A nanobody against galectin

The starting design is a nanobody modelled against a sheet of strands and nearby loops on a mammalian galectin, a sugar-binding protein.

Target: MASENLTVPHKATCPEGLRPGSVVRLRGVVPQEAARFHVNFLCGEEAGADTALHFNPRMDTGEVVFNSFEGGSWKKEERGRGLPFRRGEPFDLLLIAADDGYKVVIGDAEYHRFAHRVPPQRVRGLEVGGDVLLQAVRIF

Starting design: QVQLVESGGGLVQAGGSLRLSCAASGFTFSFGVRAWYRQAPGKEREWVAAIFISIGIRKYADSVKGRFTISRDNAKNTVYLQMNSLKPEDTAVYYCYVDGYGEYWGQGTQVTVSA

Structure prediction before any mutation:
Amino acid sequence: MASENLTVPHKATCPEGLRPGSVVRLRGVVPQEAARFHVNFLCGEEAGADTALHFNPRMDTGEVVFNSFEGGSWKKEERGRGLPFRRGEPFDLLLIAADDGYKVVIGDAEYHRFAHRVPPQRVRGLEVGGDVLLQAVRIF
Amino acid sequence: QVQLVESGGGLVQAGGSLRLSCAASGFTFSFGVRAWYRQAPGKEREWVAAIFISIGIRKYADSVKGRFTISRDNAKNTVYLQMNSLKPEDTAVYYCYVDGYGEYWGQGTQVTVSA
Repeated sequence: MASENLTVPHKATCPEGLRPGSVVRLRGVVPQEAARFHVNFLCGEEAGADTALHFNPRMDTGEVVFNSFEGGSWKKEERGRGLPFRRGEPFDLLLIAADDGYKVVIGDAEYHRFAHRVPPQRVRGLEVGGDVLLQAVRIF
Repeated sequence: QVQLVESGGGLVQAGGSLRLSCAASGFTFSFGVRAWYRQAPGKEREWVAAIFISIGIRKYADSVKGRFTISRDNAKNTVYLQMNSLKPEDTAVYYCYVDGYGEYWGQGTQVTVSA
């Protein structure tokens, strides 16, 4: 039901940062006409704060883009193989802080690993934005 | 229709053990979260343990780490909570929780730990 969706953009705080073993779980639905959505792991609340992980599924171009924002600029883009999101369909997403990077699991399969560029302990919050119907967000 | 059948609660002395079970039916999927929550009288329901079905990662609240173990039997679509070294503070109604294509709660089972 529509009343079960969280407000997007969605923000949650992570005051002690992410540690090895931390799990960020999102459950939601990709809208029928979605262009793209994103999940950002933010190191502060100010404009221009570093982003440890920018996770950006793009239904409009058929790709998922990964990046970091450090010292006022975006860094080298990484792309996962294929697009494991479909317009009109639900998804279950895990973003897992492992020792060496973020492990991205969608449904029952690992999709991509994004090496740590910014220490995950610096993360202070997360933001979910763009074209997504967000049903659950939780940090474990 | 999704159904969760809980069992294993009861009265136990401090230092003892109990094993809770939550048998689920009415769905078959290989992802999502299975979890246990508990609620003590006059307190808000709190998370206790979780297992992520797709990858088998297990997470625990600080208050139960080292004492409780969450596990699963996929063939029976059942999740367990092994509770060792029980303390009076563990007294609560324990709820099975499933989240895959929606959220589902069990009816709860009482665990009472006497001094």

Numbering is sequential along each chain rather than by an antibody scheme. The binder's CDR2 loop lays Phe52, Ile55 and Ile57 over a hydrophobic patch formed by the target's Val23, Leu94, Ile96, Val105 and Phe140. CDR1 and CDR3 sit alongside, near the target's Arg25 and Arg27, while the framework reaches its Arg138. All structures and binding outcomes here are computed, not measured. Each candidate is compared with the incumbent, the best design so far.

Mutating isoleucine 57 to valine in CDR2 leaves a predicted binder about as good as the incumbent, which stays. Isoleucine rests on the target's Ile96, whereas the shorter valine makes no lasting contact. That contact seems dispensable, though gains elsewhere, including a salt bridge from binder Asp62 to target Arg19, may compensate.

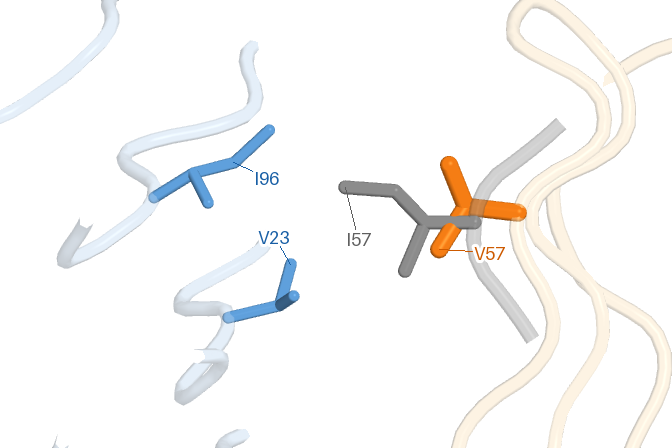
Isoleucine 57 to valine near target Val23 and Ile96, with the old side chain gray, the new one orange and target residues blue. In every panel, a dashed line is a polar contact in that particular model; the text counts only contacts that most of the models share.

The candidate bearing aspartate 99 to glutamate, in CDR3, is predicted to stick worse than the incumbent and is dropped. Both acids lie against the target's Arg25 and Arg27 and form salt bridges with them. With the charge pairing intact, the extra length may be what fits poorly.

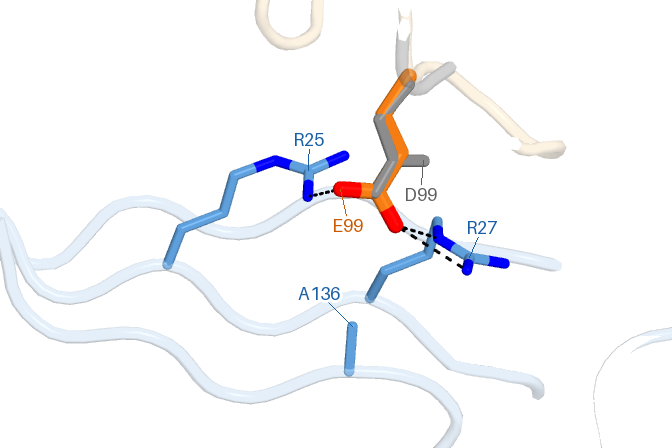
Aspartate 99 to glutamate, with target Arg25, Arg27 and Ala136.

For predicted binding, lysine 59 to tyrosine in CDR2 is highly detrimental. Lysine lies along the target's Phe140 and hydrogen bonds to the backbone of its Gly21. The tyrosine candidate cannot be placed reliably, so we can only infer that a bulky ring is a poor substitute for a flexible chain with a charged tip.

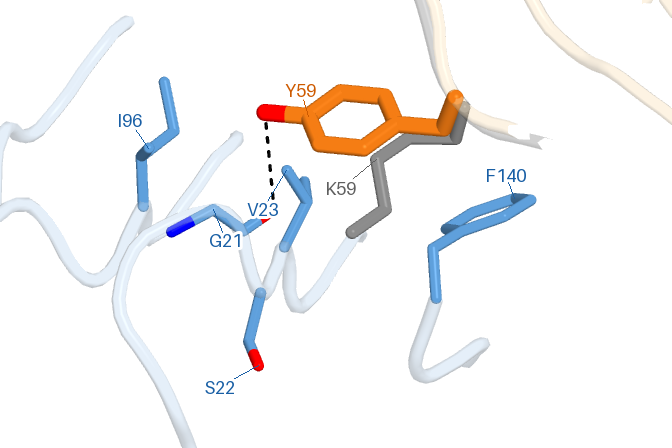
Lysine 59 to tyrosine, with target Gly21, Ser22, Val23, Ile96 and Phe140.

Relative to the incumbent, tyrosine 101 to aspartate in CDR3 is predicted to bind better, and it is carried forward. The ring rested on the target's Pro90, while the aspartate only grazes its Arg27. Negative charge near that arginine may help, as may wider shifts: binder Tyr97 gains a hydrogen bond to target Arg138, and binder Asp62 pairs with target Arg19, although some hydrophobic packing is lost.

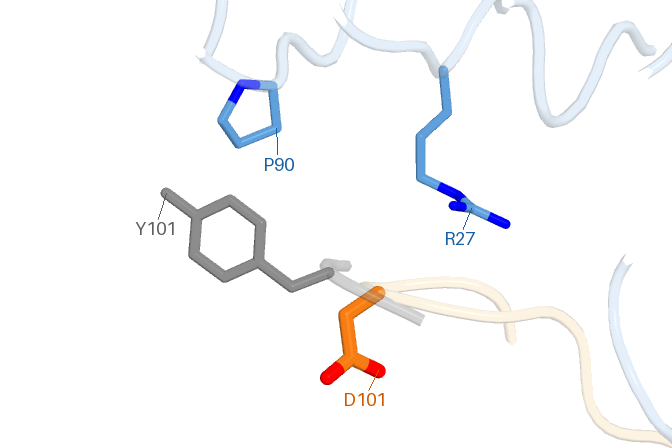
Tyrosine 101 to aspartate, with target Arg27 and Pro90.

Phenylalanine 52 to histidine is expected to weaken binding greatly. In the incumbent, this CDR2 ring nestles among the target's Val23, Leu94 and Phe140. Histidine gives no trustworthy binding geometry, plausibly because a smaller, polar ring is costly to bury among nonpolar side chains.

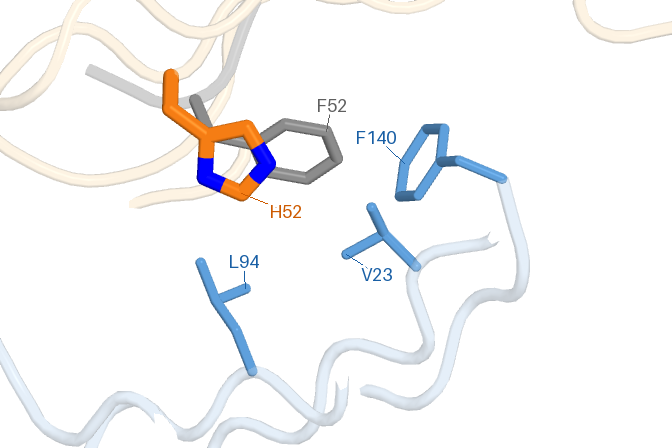
Phenylalanine 52 to histidine, laid onto the earlier design's pose, with target Val23, Leu94 and Phe140.

Phenylalanine 52 to tyrosine yields a binder modelled to grip far less firmly than the incumbent. Its position on the target is again uncertain. Tyrosine adds only a hydroxyl, so the patch may lack either the room or a hydrogen-bonding partner for it.

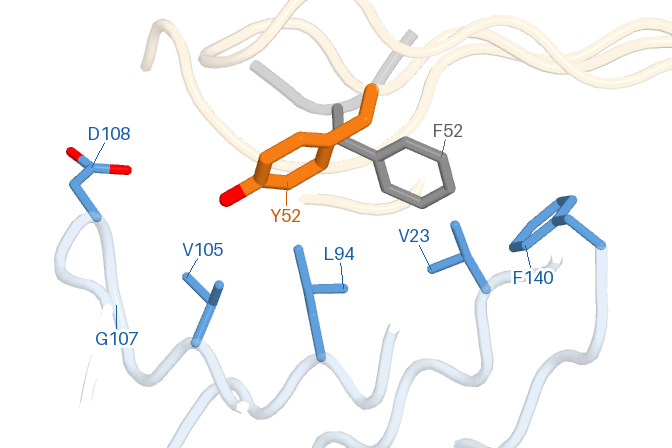
Phenylalanine 52 to tyrosine, with target Val23, Leu94, Val105, Gly107, Asp108 and Phe140.

Phenylalanine 52 to methionine leaves a much weaker predicted binder. Methionine still reaches the target's Val23, Leu94 and Phe140, so the list of partners does not explain the loss. Together, these substitutions suggest that the site needs the shape of a flat, rigid ring as well as a nonpolar surface. Phe52 stays.

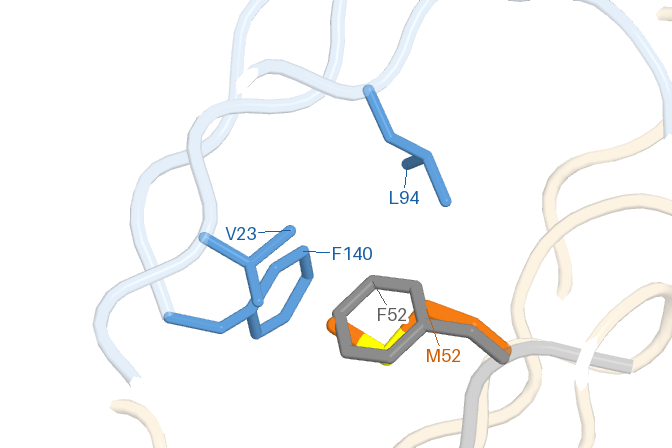
Phenylalanine 52 to methionine, with target Val23, Leu94 and Phe140.

The candidate bearing phenylalanine 31 to tyrosine, in CDR1, is predicted to stick about as well as the incumbent and is not adopted. Phenylalanine leans on the target's Asp92, which tyrosine only brushes. A hydroxyl is probably tolerated here because the surroundings are polar and the contact contributes little.

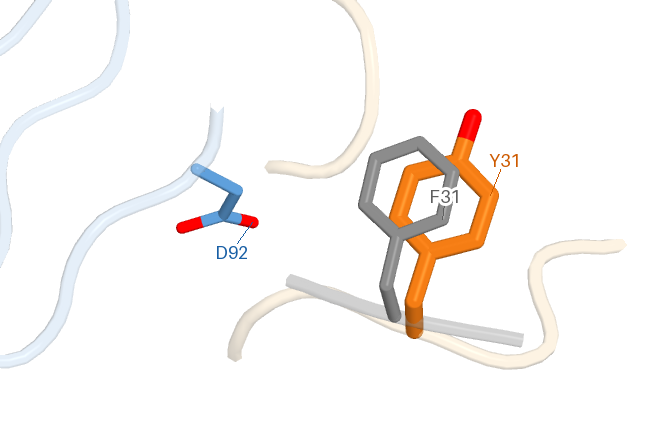
Phenylalanine 31 to tyrosine, with target Asp92.

For computed binding, tyrosine 97 to isoleucine in CDR3 is roughly neutral, and the incumbent stands. Tyrosine both lies against the target's Arg138 and hydrogen bonds to it, while isoleucine holds no consistent contact. Binder Ile55 and Ile57 regain their packing on target Val105 and Ile96, which may offset the loss.

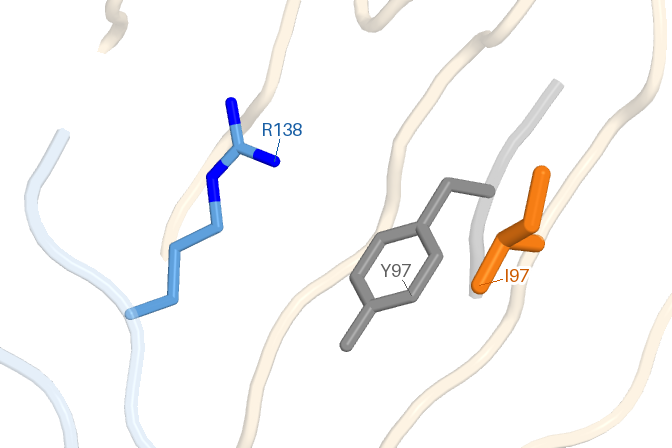
Tyrosine 97 to isoleucine, with target Arg138.

Relative to the incumbent, tyrosine 97 to leucine probably binds about the same in the model and is also set aside. Leucine keeps the packing against the target's Arg138 but cannot hydrogen bond through its side chain. Since both aliphatic replacements are tolerated, the tyrosine's hydrogen bond appears optional.

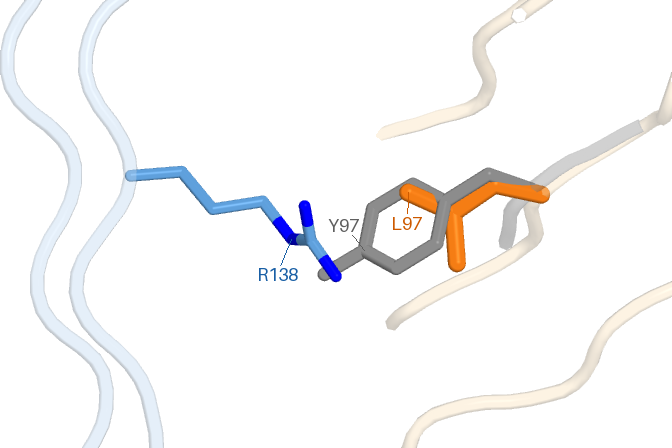
Tyrosine 97 to leucine, with target Arg138.

Valine 33 to aspartate in CDR1 is expected to weaken binding, so valine stays. Valine sits against the target's Arg25 and Phe140, whereas aspartate forms salt bridges with its Arg25 and Arg138 and leaves the ring. The ion pairs may not repay the cost of stripping water from a charge beside the hydrophobic patch.

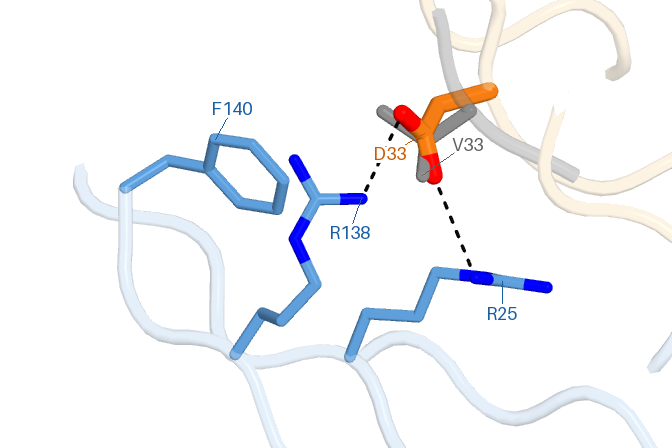
Valine 33 to aspartate, with target Arg25, Arg138 and Phe140.

Aspartate 99 to glutamine yields a binder predicted to grip far less firmly than the incumbent. Glutamine cannot keep the salt bridges to the target's Arg25 and Arg27, and no dependable bound arrangement emerges. It both removes the charge and, like glutamate, lengthens the side chain, so this candidate cannot separate the two effects.

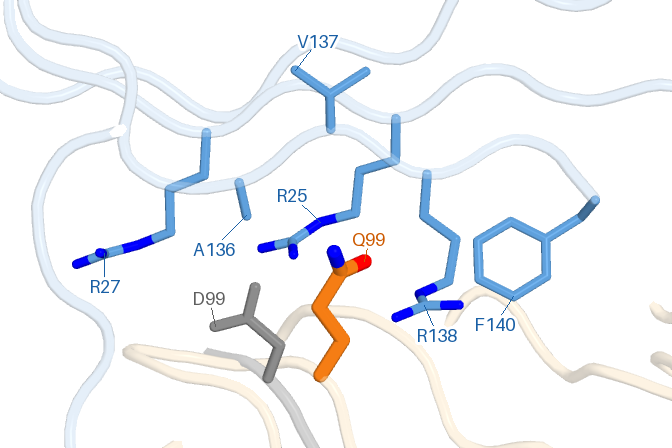
Aspartate 99 to glutamine, with target Arg25, Arg27, Ala136, Val137, Arg138 and Phe140.

Glycine 102 to asparagine in CDR3 leaves a binder computed to be about equally good, and the incumbent is kept. Glycine skims the target's Ser3 and Arg27, while asparagine settles against Ser3. There seems to be room for a side chain here, but little to gain from this one.

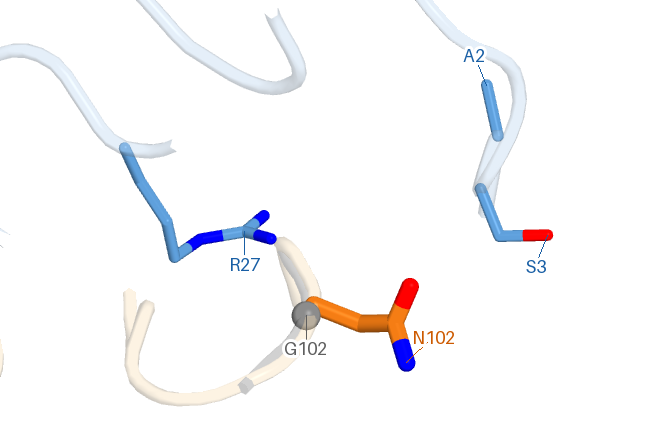
Glycine 102 to asparagine, with target Ala2, Ser3 and Arg27.

The candidate bearing aspartate 99 to alanine is predicted to stick better and becomes the incumbent, retaining Asp101. Alanine gives up the salt bridges to the target's Arg25 and Arg27 and only just reaches Arg25. Meanwhile, the backbone of binder Gly100 gains a hydrogen bond to that arginine, and binder Ile55 regains target Val105. Taken with glutamate and glutamine, this suggests that small size matters more than charge here, perhaps because it lets the loop settle closer.

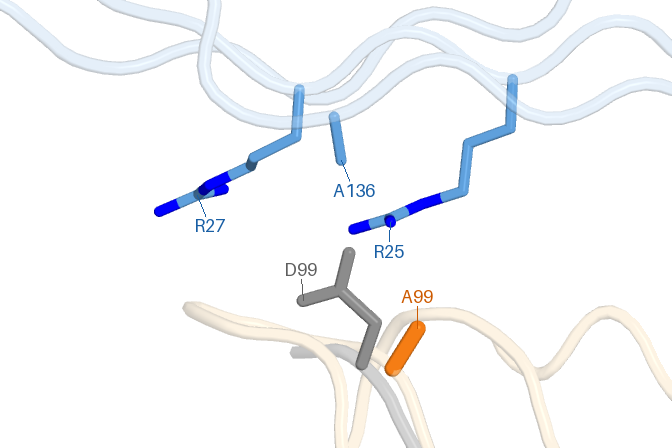
Aspartate 99 to alanine, with target Arg25, Arg27 and Ala136.

For predicted binding, glycine 100 to serine in CDR3 is strongly detrimental and is rejected. The backbone hydrogen bond to the target's Arg25 survives, and the loop even adds backbone bonds to its Arg27, so the contacts do not account for the result. The loop may need a conformation that glycine adopts more easily.

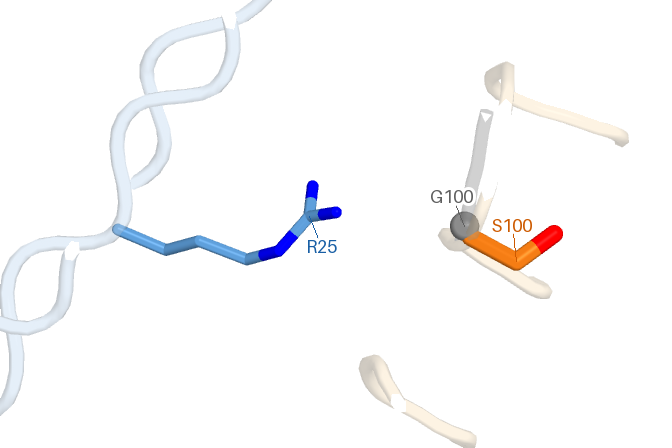
Glycine 100 to serine, with target Arg25.

Relative to the incumbent, aspartate 101 to glutamine is predicted to bind far worse, so aspartate remains. Aspartate lightly touches the target's Arg27 and Gln135, glutamine keeps no stable contact, and binder Ile55 loses target Leu94. Aspartate has now outperformed both tyrosine and glutamine, which suggests that a short, negative side chain suits these positive surroundings even without a salt bridge.

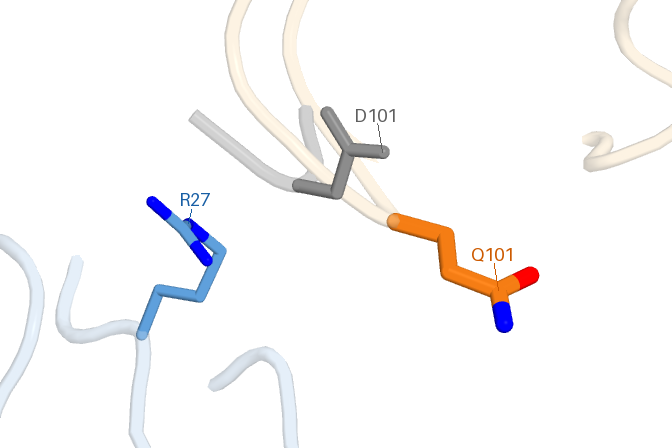
Aspartate 101 to glutamine, with target Arg27.

The best design overall combines tyrosine 101 to aspartate with aspartate 99 to alanine. It is predicted to bind far better than the start, although its modelled interface is only moderately certain.

Final design: QVQLVESGGGLVQAGGSLRLSCAASGFTFSFGVRAWYRQAPGKEREWVAAIFISIGIRKYADSVKGRFTISRDNAKNTVYLQMNSLKPEDTAVYYCYVAGDGEYWGQGTQVTVSA

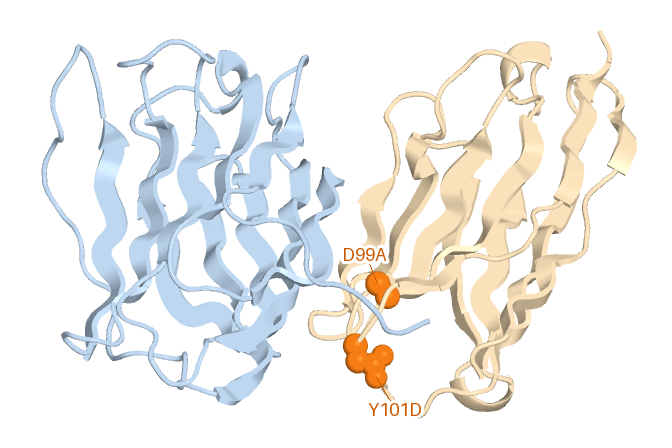
The whole final complex, with the target pale blue, the binder pale orange and the side chains that differ from the start as orange spheres.

What the predictions favor for this target is a hydrophobic core with a compact loop beside it. Binder Phe52 belongs on target Val23, Leu94 and Phe140, with Val33 next to Phe140, and Lys59 lying along that residue and hydrogen bonding to its backbone. The binder's Trp47, Ala50 and Ile55 complete the packing, and its Ser54, Asp62 and Glu103 add polar links to the target's Gly107 backbone, Arg19 and Arg138 respectively, though none of these positions was varied.

Near the target's Arg25 and Arg27, the predictions favor a small residue at binder position 99, glycine at 100 and aspartate at 101. Binder positions 31, 57, 97 and 102 tolerate the changes tried. They argue against polar or flexible replacements at 52, tyrosine at 59, an acid at 33, longer side chains at 99, serine at 100 and a larger neutral residue at 101. The target's arginines invite salt bridges, but in these models a salt bridge alone is no guarantee of a better binder.